The surface that this binder covered in the models was made mostly of β-strands, with a few adjoining loop residues. It belonged to an LtfC/p132/Gp6 β-sandwich domain-containing protein from Rhodococcus, and the sequence used may represent a single domain. All structures and binding outcomes described here came from computation, and none from experiment.

Target sequence: MSTNQIGLTPTECKLVLATGGDFQWTFRYDGGNYPAGSSLYFIVGEDQWDFTISGDTATIKIESAVADLVPTQTRFRLIFKETTTPTTETVIAYGTVTRVGR

Starting nanobody (VHH) sequence: QVQLQESGGGLVQAGGSLRLSCAASGNTSRILIMGWYRQAPGKEREFVAGILPSGLTNYADSVKGRFTISRDNAKNTVYLQMNSLKPEDTAVYYCAVALSFGGTSFENFDYWGQGTQVTVSS

Modelled complex:
Amino acid sequence: MSTNQIGLTPTECKLVLATGGDFQWTFRYDGGNYPAGSSLYFIVGEDQWDFTISGDTATIKIESAVADLVPTQTRFRLIFKETTTPTTETVIAYGTVTRVGR
Amino acid sequence: QVQLQESGGGLVQAGGSLRLSCAASGNTSRILIMGWYRQAPGKEREFVAGILPSGLTNYADSVKGRFTISRDNAKNTVYLQMNSLKPEDTAVYYCAVALSFGGTSFENFDYWGQGTQVTVSS
């Protein structure tokens, strides 16, 4: 049993987008299903990239046609939102986009 | 710039348990993802499990429900608790770390350990 609810500091990192490549990520919730009404998403610049949550699994696929439009150094955040009372939003990670490849 | 040291491998009977550990050293302040891969003889390396500092995880379908990944952020150490082991789990297990979210989930790791052998006998 984990008690990792204490003051999580968001991780500063890069979001690496390869030109011509899709962006895909999968996360599974530790200890069971994602809470009902929760959401997981990236904010990339002014755009929101939502994970699809099903059971214990959250998946995202951003096609290269969309991902290729994101300039290097664009700011991003990864956010987990829960529908508690009041609603809880946790920034898991943040940073900037690094574009690689051609 | 990141060095990884695995431990905890060995020989175990089917149905048994093992706990792998992997300690990261060097330039560890930017480690985002810690995880495990395995490679059986004659097979390609396959993803086993990965974990973020927040506790977000992913598991391969073949190990879900039997293996649990965990992480001690203060020690820069990742663990793999392997229960209900089967002969099919026999492989060299590699620790890996990633510094970024890249293209395809849990496939773009920047640093790798040397591996630890796990052998599951009938």
């Amino acid at each position: 049993m984990s008690t990792n609810q204490i003051g999580l500091t968001p991780t500063e990192c890069k979001l690496v987008l390869a030109t011509g490549g899709d962006f895909q990520w999968t996360f599974r919730y530790d200890g069971g299903n994602y809470p009902a009404g929760s959401s997981l998403y990236f904010i990339v610049g002014e755009d929101q990239w939502d994970f699809t949550i099903s059971g214990d699994t959250a998946t995202i696929k951003i096609e290269s046609a969309v991902a290729d439009l994101v300039p290097t150094q664009t700011r991003f955040r990864l956010i987990f939102k829960e529908t508690t009372t009041p609603t809880t939003e946790t920034v898991i990670a943040y940073g900037t986009v690094t574009r690689v490849g051609r | 710039q990141v060095q990884l040291q695995e431990s905890g491998g060995g020989l175990v009977q089917a149905g048994g348990s093992l706990r792998l550990s992997c300690a990261a050293s060097g330039n560890t302040s930017r480690i985002l993802i810690m995880g495990w891969y395995r490679q059986a003889p004659g097979k390609e390396r396959e993803f086993v499990a990965g974990i973020l500092p927040s506790g977000l995880t992913n598991y391969a379908d073949s190990v879900k429900g039997r293996f649990t990944i965990s992480r001690d952020n203060a020690k820069n150490t990742v663990y793999l608790q392997m229960n209900s082991l089967k002969p099919e789990d026999t492989a060299v297990y590699y620790c890996a770390v990633a510094l970024s979210f890249g293209g395809t989930s849990f496939e773009n790791f920047d640093y790798w350990g040397q591996g630890t052998q796990v052998t599951v006998s009938s």

Residues are numbered sequentially along each chain, without an antibody numbering scheme. Mutations always refer to the binder. Each candidate was built on, and compared with, the baseline, meaning the best design up to that point.

## Candidate 1: G102F

The CDR3 mutation G102F brought a large predicted gain. The starting nanobody could not be placed reliably on the target, whereas this candidate could, with F102 resting against target V16 and V100. Glycine has no side chain to offer these valines, so the new ring probably supplied a hydrophobic anchor. This became the baseline.

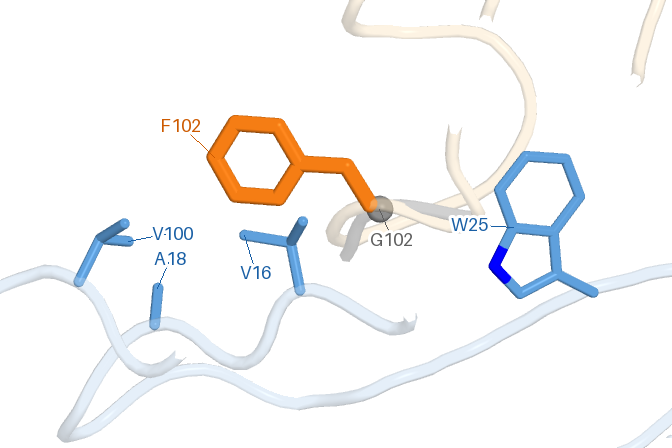
G102F near target V16, A18, W25 and V100, with the old side chain in gray, the new one in orange and target residues in blue. Throughout, dashed lines are the polar contacts of just the one model drawn; the text goes by what most predictions agree on, which may be fewer bonds.

## Candidate 2: F102N

At the same position, F102N was predicted to impair binding severely. Asparagine still touched target V16 but no longer reached V100. Elsewhere, binder L56 lost contact with target Y29, and binder G103 lost its backbone hydrogen bond to target Q24. A small polar amide seemed a poor cover for this nonpolar patch, and F102 stayed.

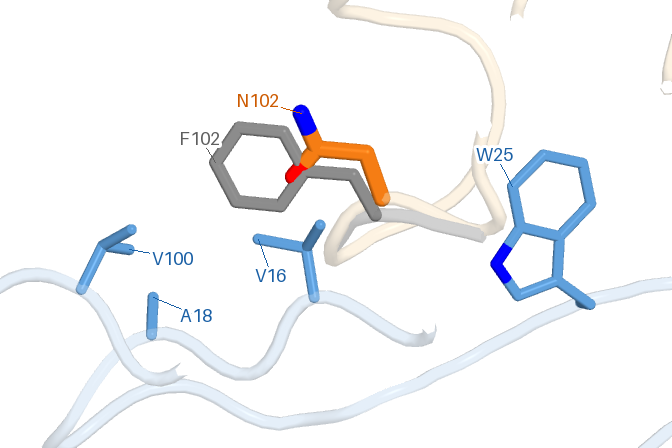
F102N shown with target V16, A18, W25 and V100.

## Candidate 3: L52A and F106P

Pairing L52A in CDR2 with F106P in CDR3 had a strongly negative predicted effect. In the baseline, L52 lay against target F27 and F106 against target W25; the candidate had no dependable binding mode. Both mutations removed hydrophobic bulk, and proline also restricts the backbone, so the pair alone could not show which was responsible.

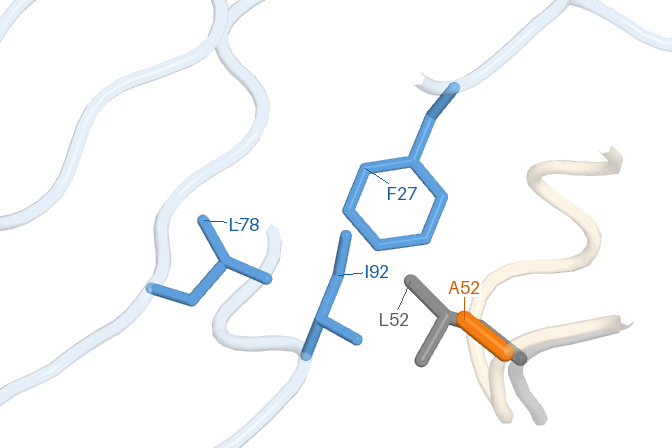
L52A, laid onto the earlier design's pose, near target F27, L78 and I92.

## Candidate 4: F106N

On its own, F106N in CDR3 caused a large predicted loss. The phenylalanine had leaned on target W25, and with asparagine the complex could no longer be modelled with confidence. The broad face of a tryptophan probably needed a larger, less polar partner.

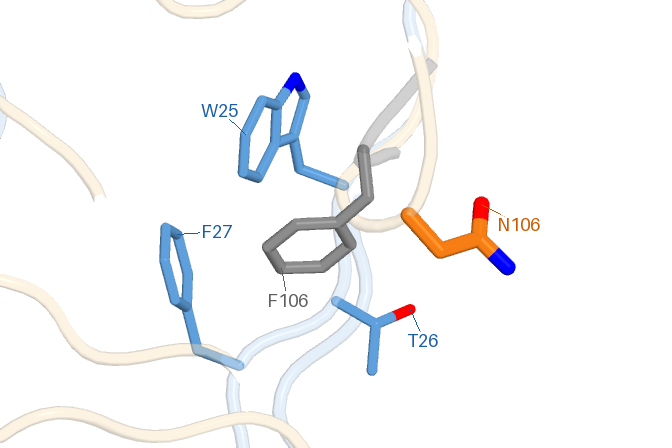
F106N beside target W25, T26 and F27.

## Candidate 5: N58Y and F101W

N58Y in CDR2, together with F101W in CDR3, was predicted to impair binding greatly. No reliable pose remained. N58 had hydrogen-bonded to the backbone of target T26. F101 had sat among target C13, F23, W25, F27, F42, F76, L78 and A93, while its backbone bonded to those of K14 and V16. Tryptophan may have overfilled that pocket, although the tyrosine could also have been at fault.

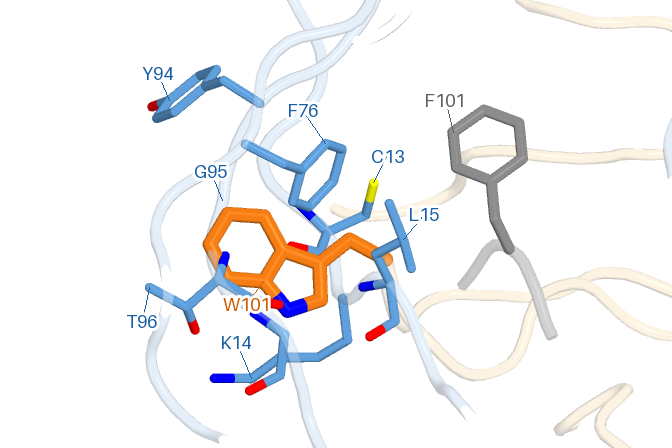
F101W, laid onto the earlier design's pose, with target residues including C13, K14, L15 and F76.

## Candidate 6: S54W

The predicted effect of S54W in CDR2 was negative. Tryptophan kept the serine's contact with target I92 and also reached L8, while binder F106 picked up target F27. However, binder N58 lost its bond to target T26, and binder F101 drew away from target F76 and A93. The bulky ring may have shifted the nanobody, trading buried contacts for peripheral ones.

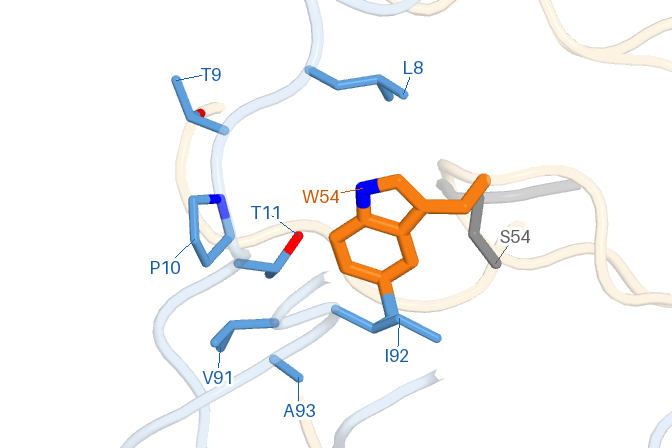
S54W among target residues including L8, T11, V91 and I92.

## Candidate 7: L52A

Tested alone, L52A in CDR2 gave a large predicted loss. Leucine had touched target F27, and shortening it to alanine left the binder's placement uncertain. This mutation was therefore enough to reproduce the result of candidate 3, probably because a methyl group could not fill the space beside the ring.

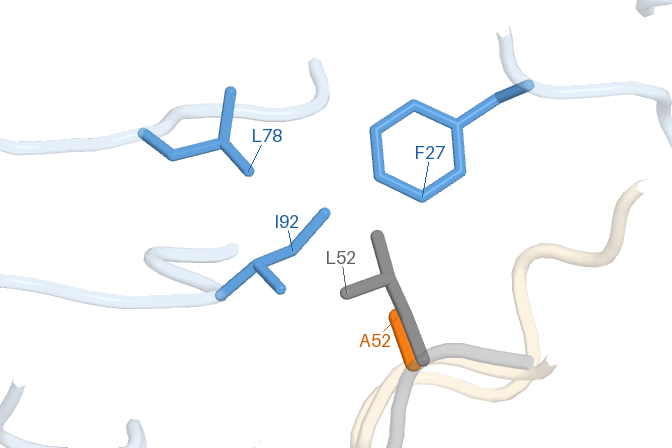
L52A near target F27, L78 and I92.

## Candidate 8: L52T and S105G

For L52T in CDR2 combined with S105G in CDR3, the predicted effect was strongly negative. L52 had contacted target F27 and S105 target W25, but the candidate had no credible pose. Threonine is shorter and more polar than leucine, so the alanine result made it the likelier cause, though neither mutation was isolated. The baseline still carried only G102F.

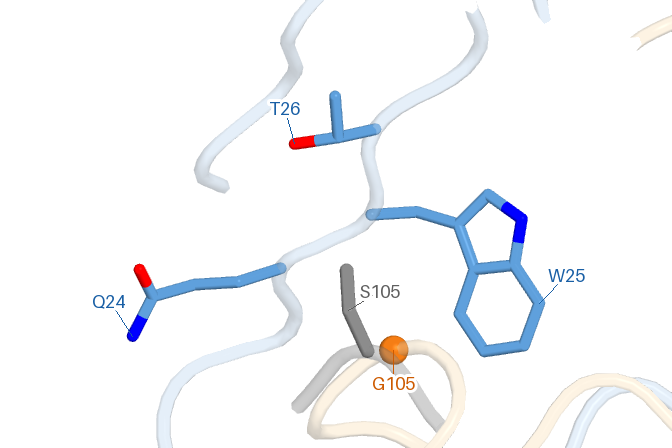
S105G next to target Q24, W25 and T26.

## Candidate 9: F101P

F101P in CDR3 was predicted to impair binding sharply. The modelled complex became unreliable once the ring that filled the pocket around target F23, W25 and F42 was gone. Proline also lacks an amide hydrogen, which may have disrupted the backbone bonding to target K14 and V16.

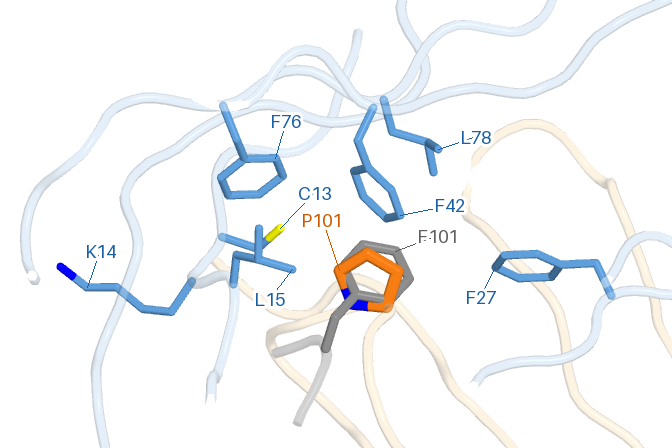
F101P with target C13, K14, L15, F27, F42, F76 and L78.

## Candidate 10: T57V and S105G

Together, T57V in CDR2 and S105G in CDR3 were predicted to improve binding. Valine preserved the threonine's backbone hydrogen bond with target R28 and added packing against R28 and D30. G105 exchanged the serine's contact with target W25 for a backbone bond with Q24. Binder F106 gained target F27, while binder G103 lost a hydrogen bond to target W25.

Valine favors extended backbones and glycine permits tight turns, so either could have helped. Both entered the baseline, and the tolerance of glycine here pointed further toward L52T as the problem in candidate 8.

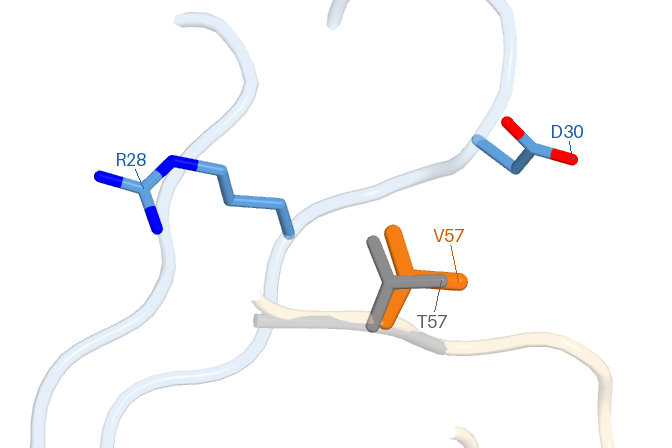
T57V beside target R28 and D30.

## Candidate 11: F101I

A large predicted loss followed F101I in CDR3. Phenylalanine had contacted the target's aromatic cluster of F23, W25, F27, F42 and F76, whereas isoleucine yielded no trustworthy pose. Hydrophobicity alone was apparently insufficient: the pocket seemed to require the reach and flat shape of the ring.

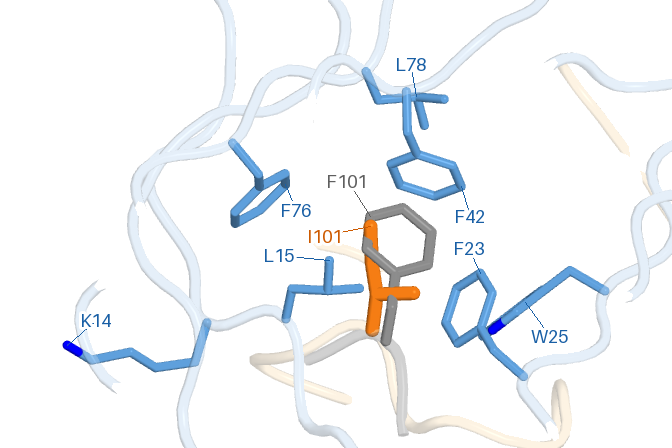
F101I among target residues including F23, W25, F42, F76 and L78.

## Candidate 12: N58D

N58D in CDR2 had a positive predicted effect. In the baseline, asparagine hydrogen-bonded to target R28 and to the backbone of T26. Aspartate replaced these bonds with a salt bridge to R28. Since the two side chains are almost the same size, charge complementarity was the likely benefit. D58 was carried forward.

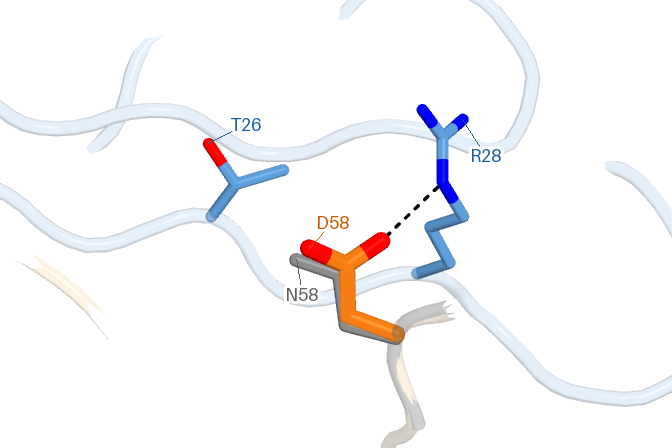
N58D with target T26 and R28.

## Candidate 13: L56M and F106W

Combining L56M in CDR2 with F106W in CDR3 left predicted binding essentially unchanged. Methionine retained the leucine's contacts with target F27, Y34 and L40, lost Y29, and reached F80 and I92. W106 stayed against target W25 and F27 and added a hydrogen bond to the T26 backbone. Both sites appeared to accept another large hydrophobic residue, although opposing effects could have cancelled. Neither mutation was kept.

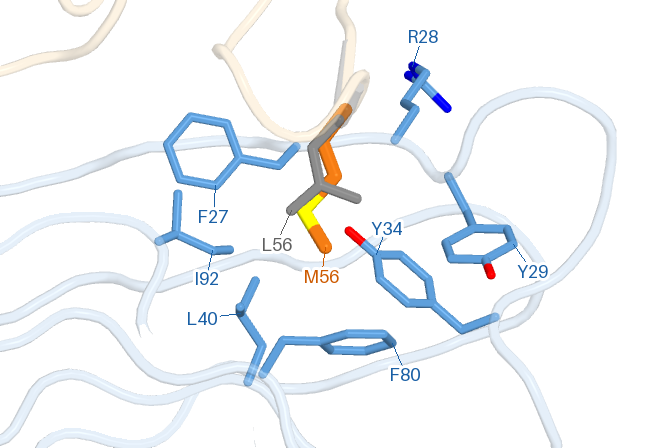
L56M near target residues including F27, Y29, Y34, L40, F80 and I92.

## Candidate 14: F101D

With F101D in CDR3, the predicted effect was heavily negative. No well-defined complex replaced the one in which phenylalanine occupied the pocket lined by target F42, F76 and L78. Aspartate would leave much of that space empty and bury a charge among nonpolar side chains, both plausible penalties.

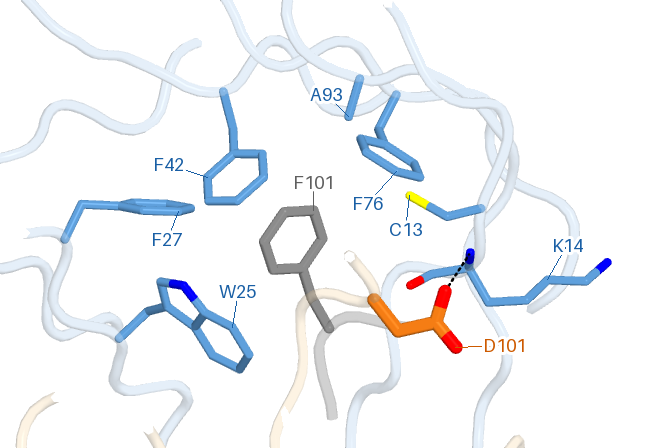
F101D with target C13, K14, W25, F27, F42, F76 and A93.

## Candidate 15: L52M

L52M in CDR2 produced a predicted loss, milder than that of the earlier mutations at this position. Methionine touched target F27 just as leucine had, so the contacts did not explain the difference. Leucine's branched, less flexible side chain may simply have fitted better, and it was retained.

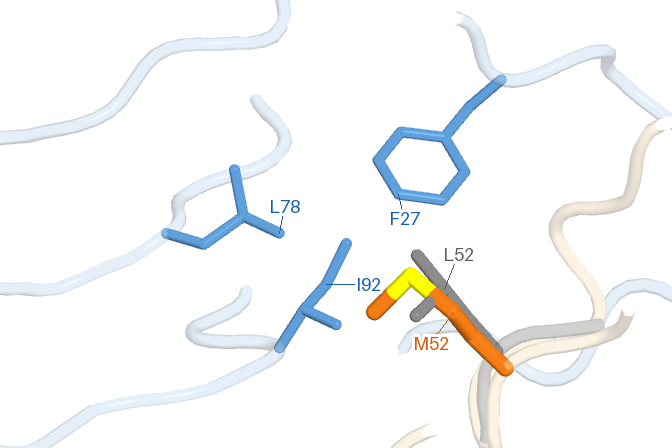
L52M close to target F27, L78 and I92.

## Candidate 16: G103T and G105Q

The CDR3 pair G103T and G105Q was predicted to impair binding substantially. G103 had hydrogen-bonded to target Q24 and W25, the latter bond having reappeared in this baseline. T103 kept the Q24 bond and lost the one to W25, while bonding to the V16 backbone and touching L17 and A18. Q105 gave up the glycine's bond with target Q24, instead contacting W25 and T26 and bonding to the T26 backbone.

Binder F102 gained a hydrogen bond to target W25, but binder T104 lost target Q24 and binder F106 lost target F27. Side chains at one or both glycine positions may have forced the loop into a less favorable shape despite the new contacts.

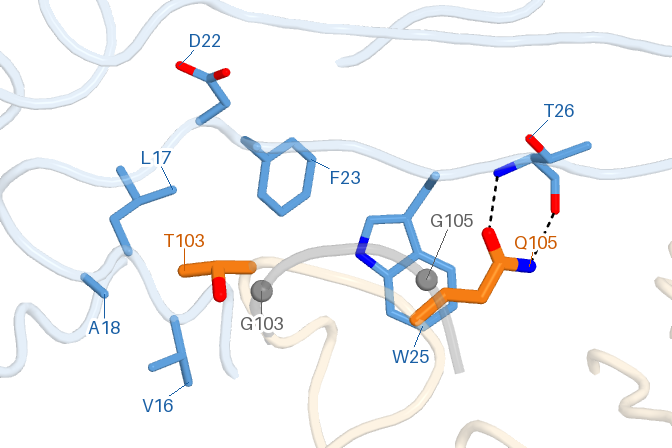
G103T and G105Q with target residues including V16, L17, A18, W25 and T26.

## Candidate 17: F101E and F102V

Mutating neighboring CDR3 residues, F101E and F102V, led to a large predicted loss. F101 had filled the aromatic pocket and F102 had covered target V16 and V100; without them, no convincing pose emerged. The aspartate result suggested that glutamate alone could account for this, leaving the effect of valine unknown.

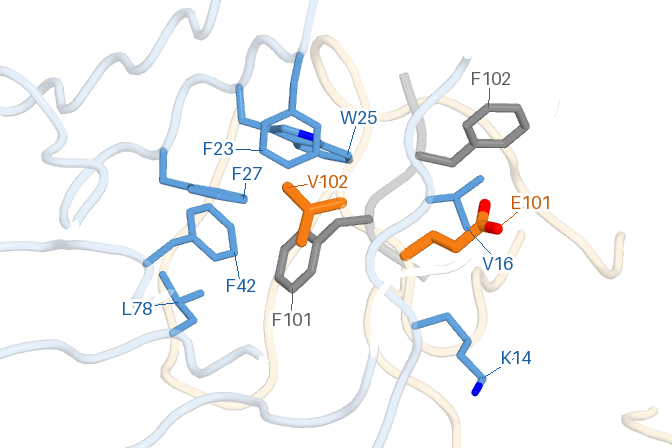
F101E and F102V, laid onto the earlier design's pose, with target residues including V16, F23, W25 and F42.

## Candidate 18: F106D

The predicted effect of F106D in CDR3 was strongly negative. Phenylalanine had rested on target W25 and F27, and with aspartate the binder could not be positioned confidently. As with asparagine, a short polar side chain seemed unable to substitute for an aromatic ring.

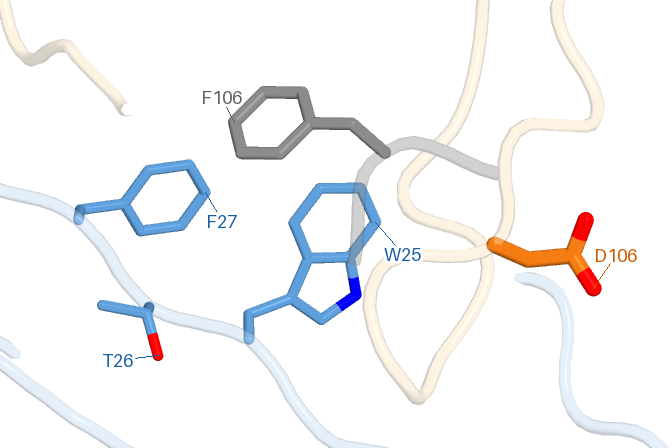
F106D, laid onto the earlier design's pose, beside target W25, T26 and F27.

## The resulting design

The best design overall was candidate 12, carrying T57V, N58D, G102F and S105G. Its interface was modelled with confidence, and it showed a large predicted gain over the starting nanobody.

Final sequence: QVQLQESGGGLVQAGGSLRLSCAASGNTSRILIMGWYRQAPGKEREFVAGILPSGLVDYADSVKGRFTISRDNAKNTVYLQMNSLKPEDTAVYYCAVALSFFGTGFENFDYWGQGTQVTVSS

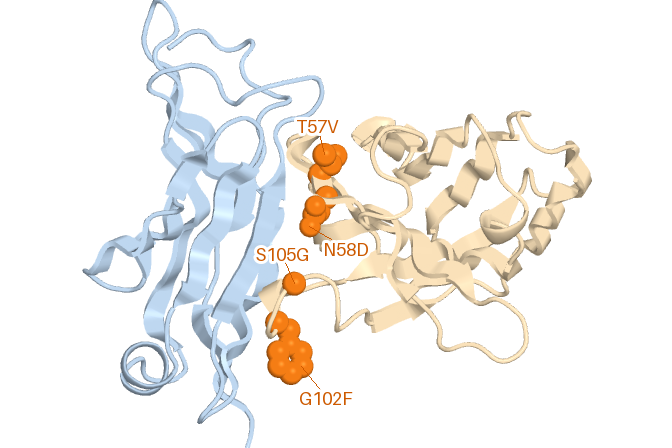
The whole final complex, with the target in pale blue, the binder in pale orange and side chains that differ from the start as orange spheres.

## What this target wants

The predictions favored a hydrophobic interface carried mainly by CDR3: F101 in the target's aromatic pocket, F102 over target V16 and V100, and an aromatic residue at binder position 106 against target W25 and F27. Glycines at binder positions 103 and 105, whose backbones bonded to target Q24, were preferred to the threonine and glutamine tried together.

In CDR2, the models favored L52 against target F27 and a small residue over tryptophan at position 54, and they accepted leucine or methionine at 56. Target R28 was best matched by binder V57 alongside it and the negative charge of D58.

The predictions argued against replacing binder F101, shortening L52, or putting small polar residues at binder positions 102 and 106. They also gave no reliable reward for extra contacts, particularly when those came at the expense of existing packing in the hydrophobic core of the interface.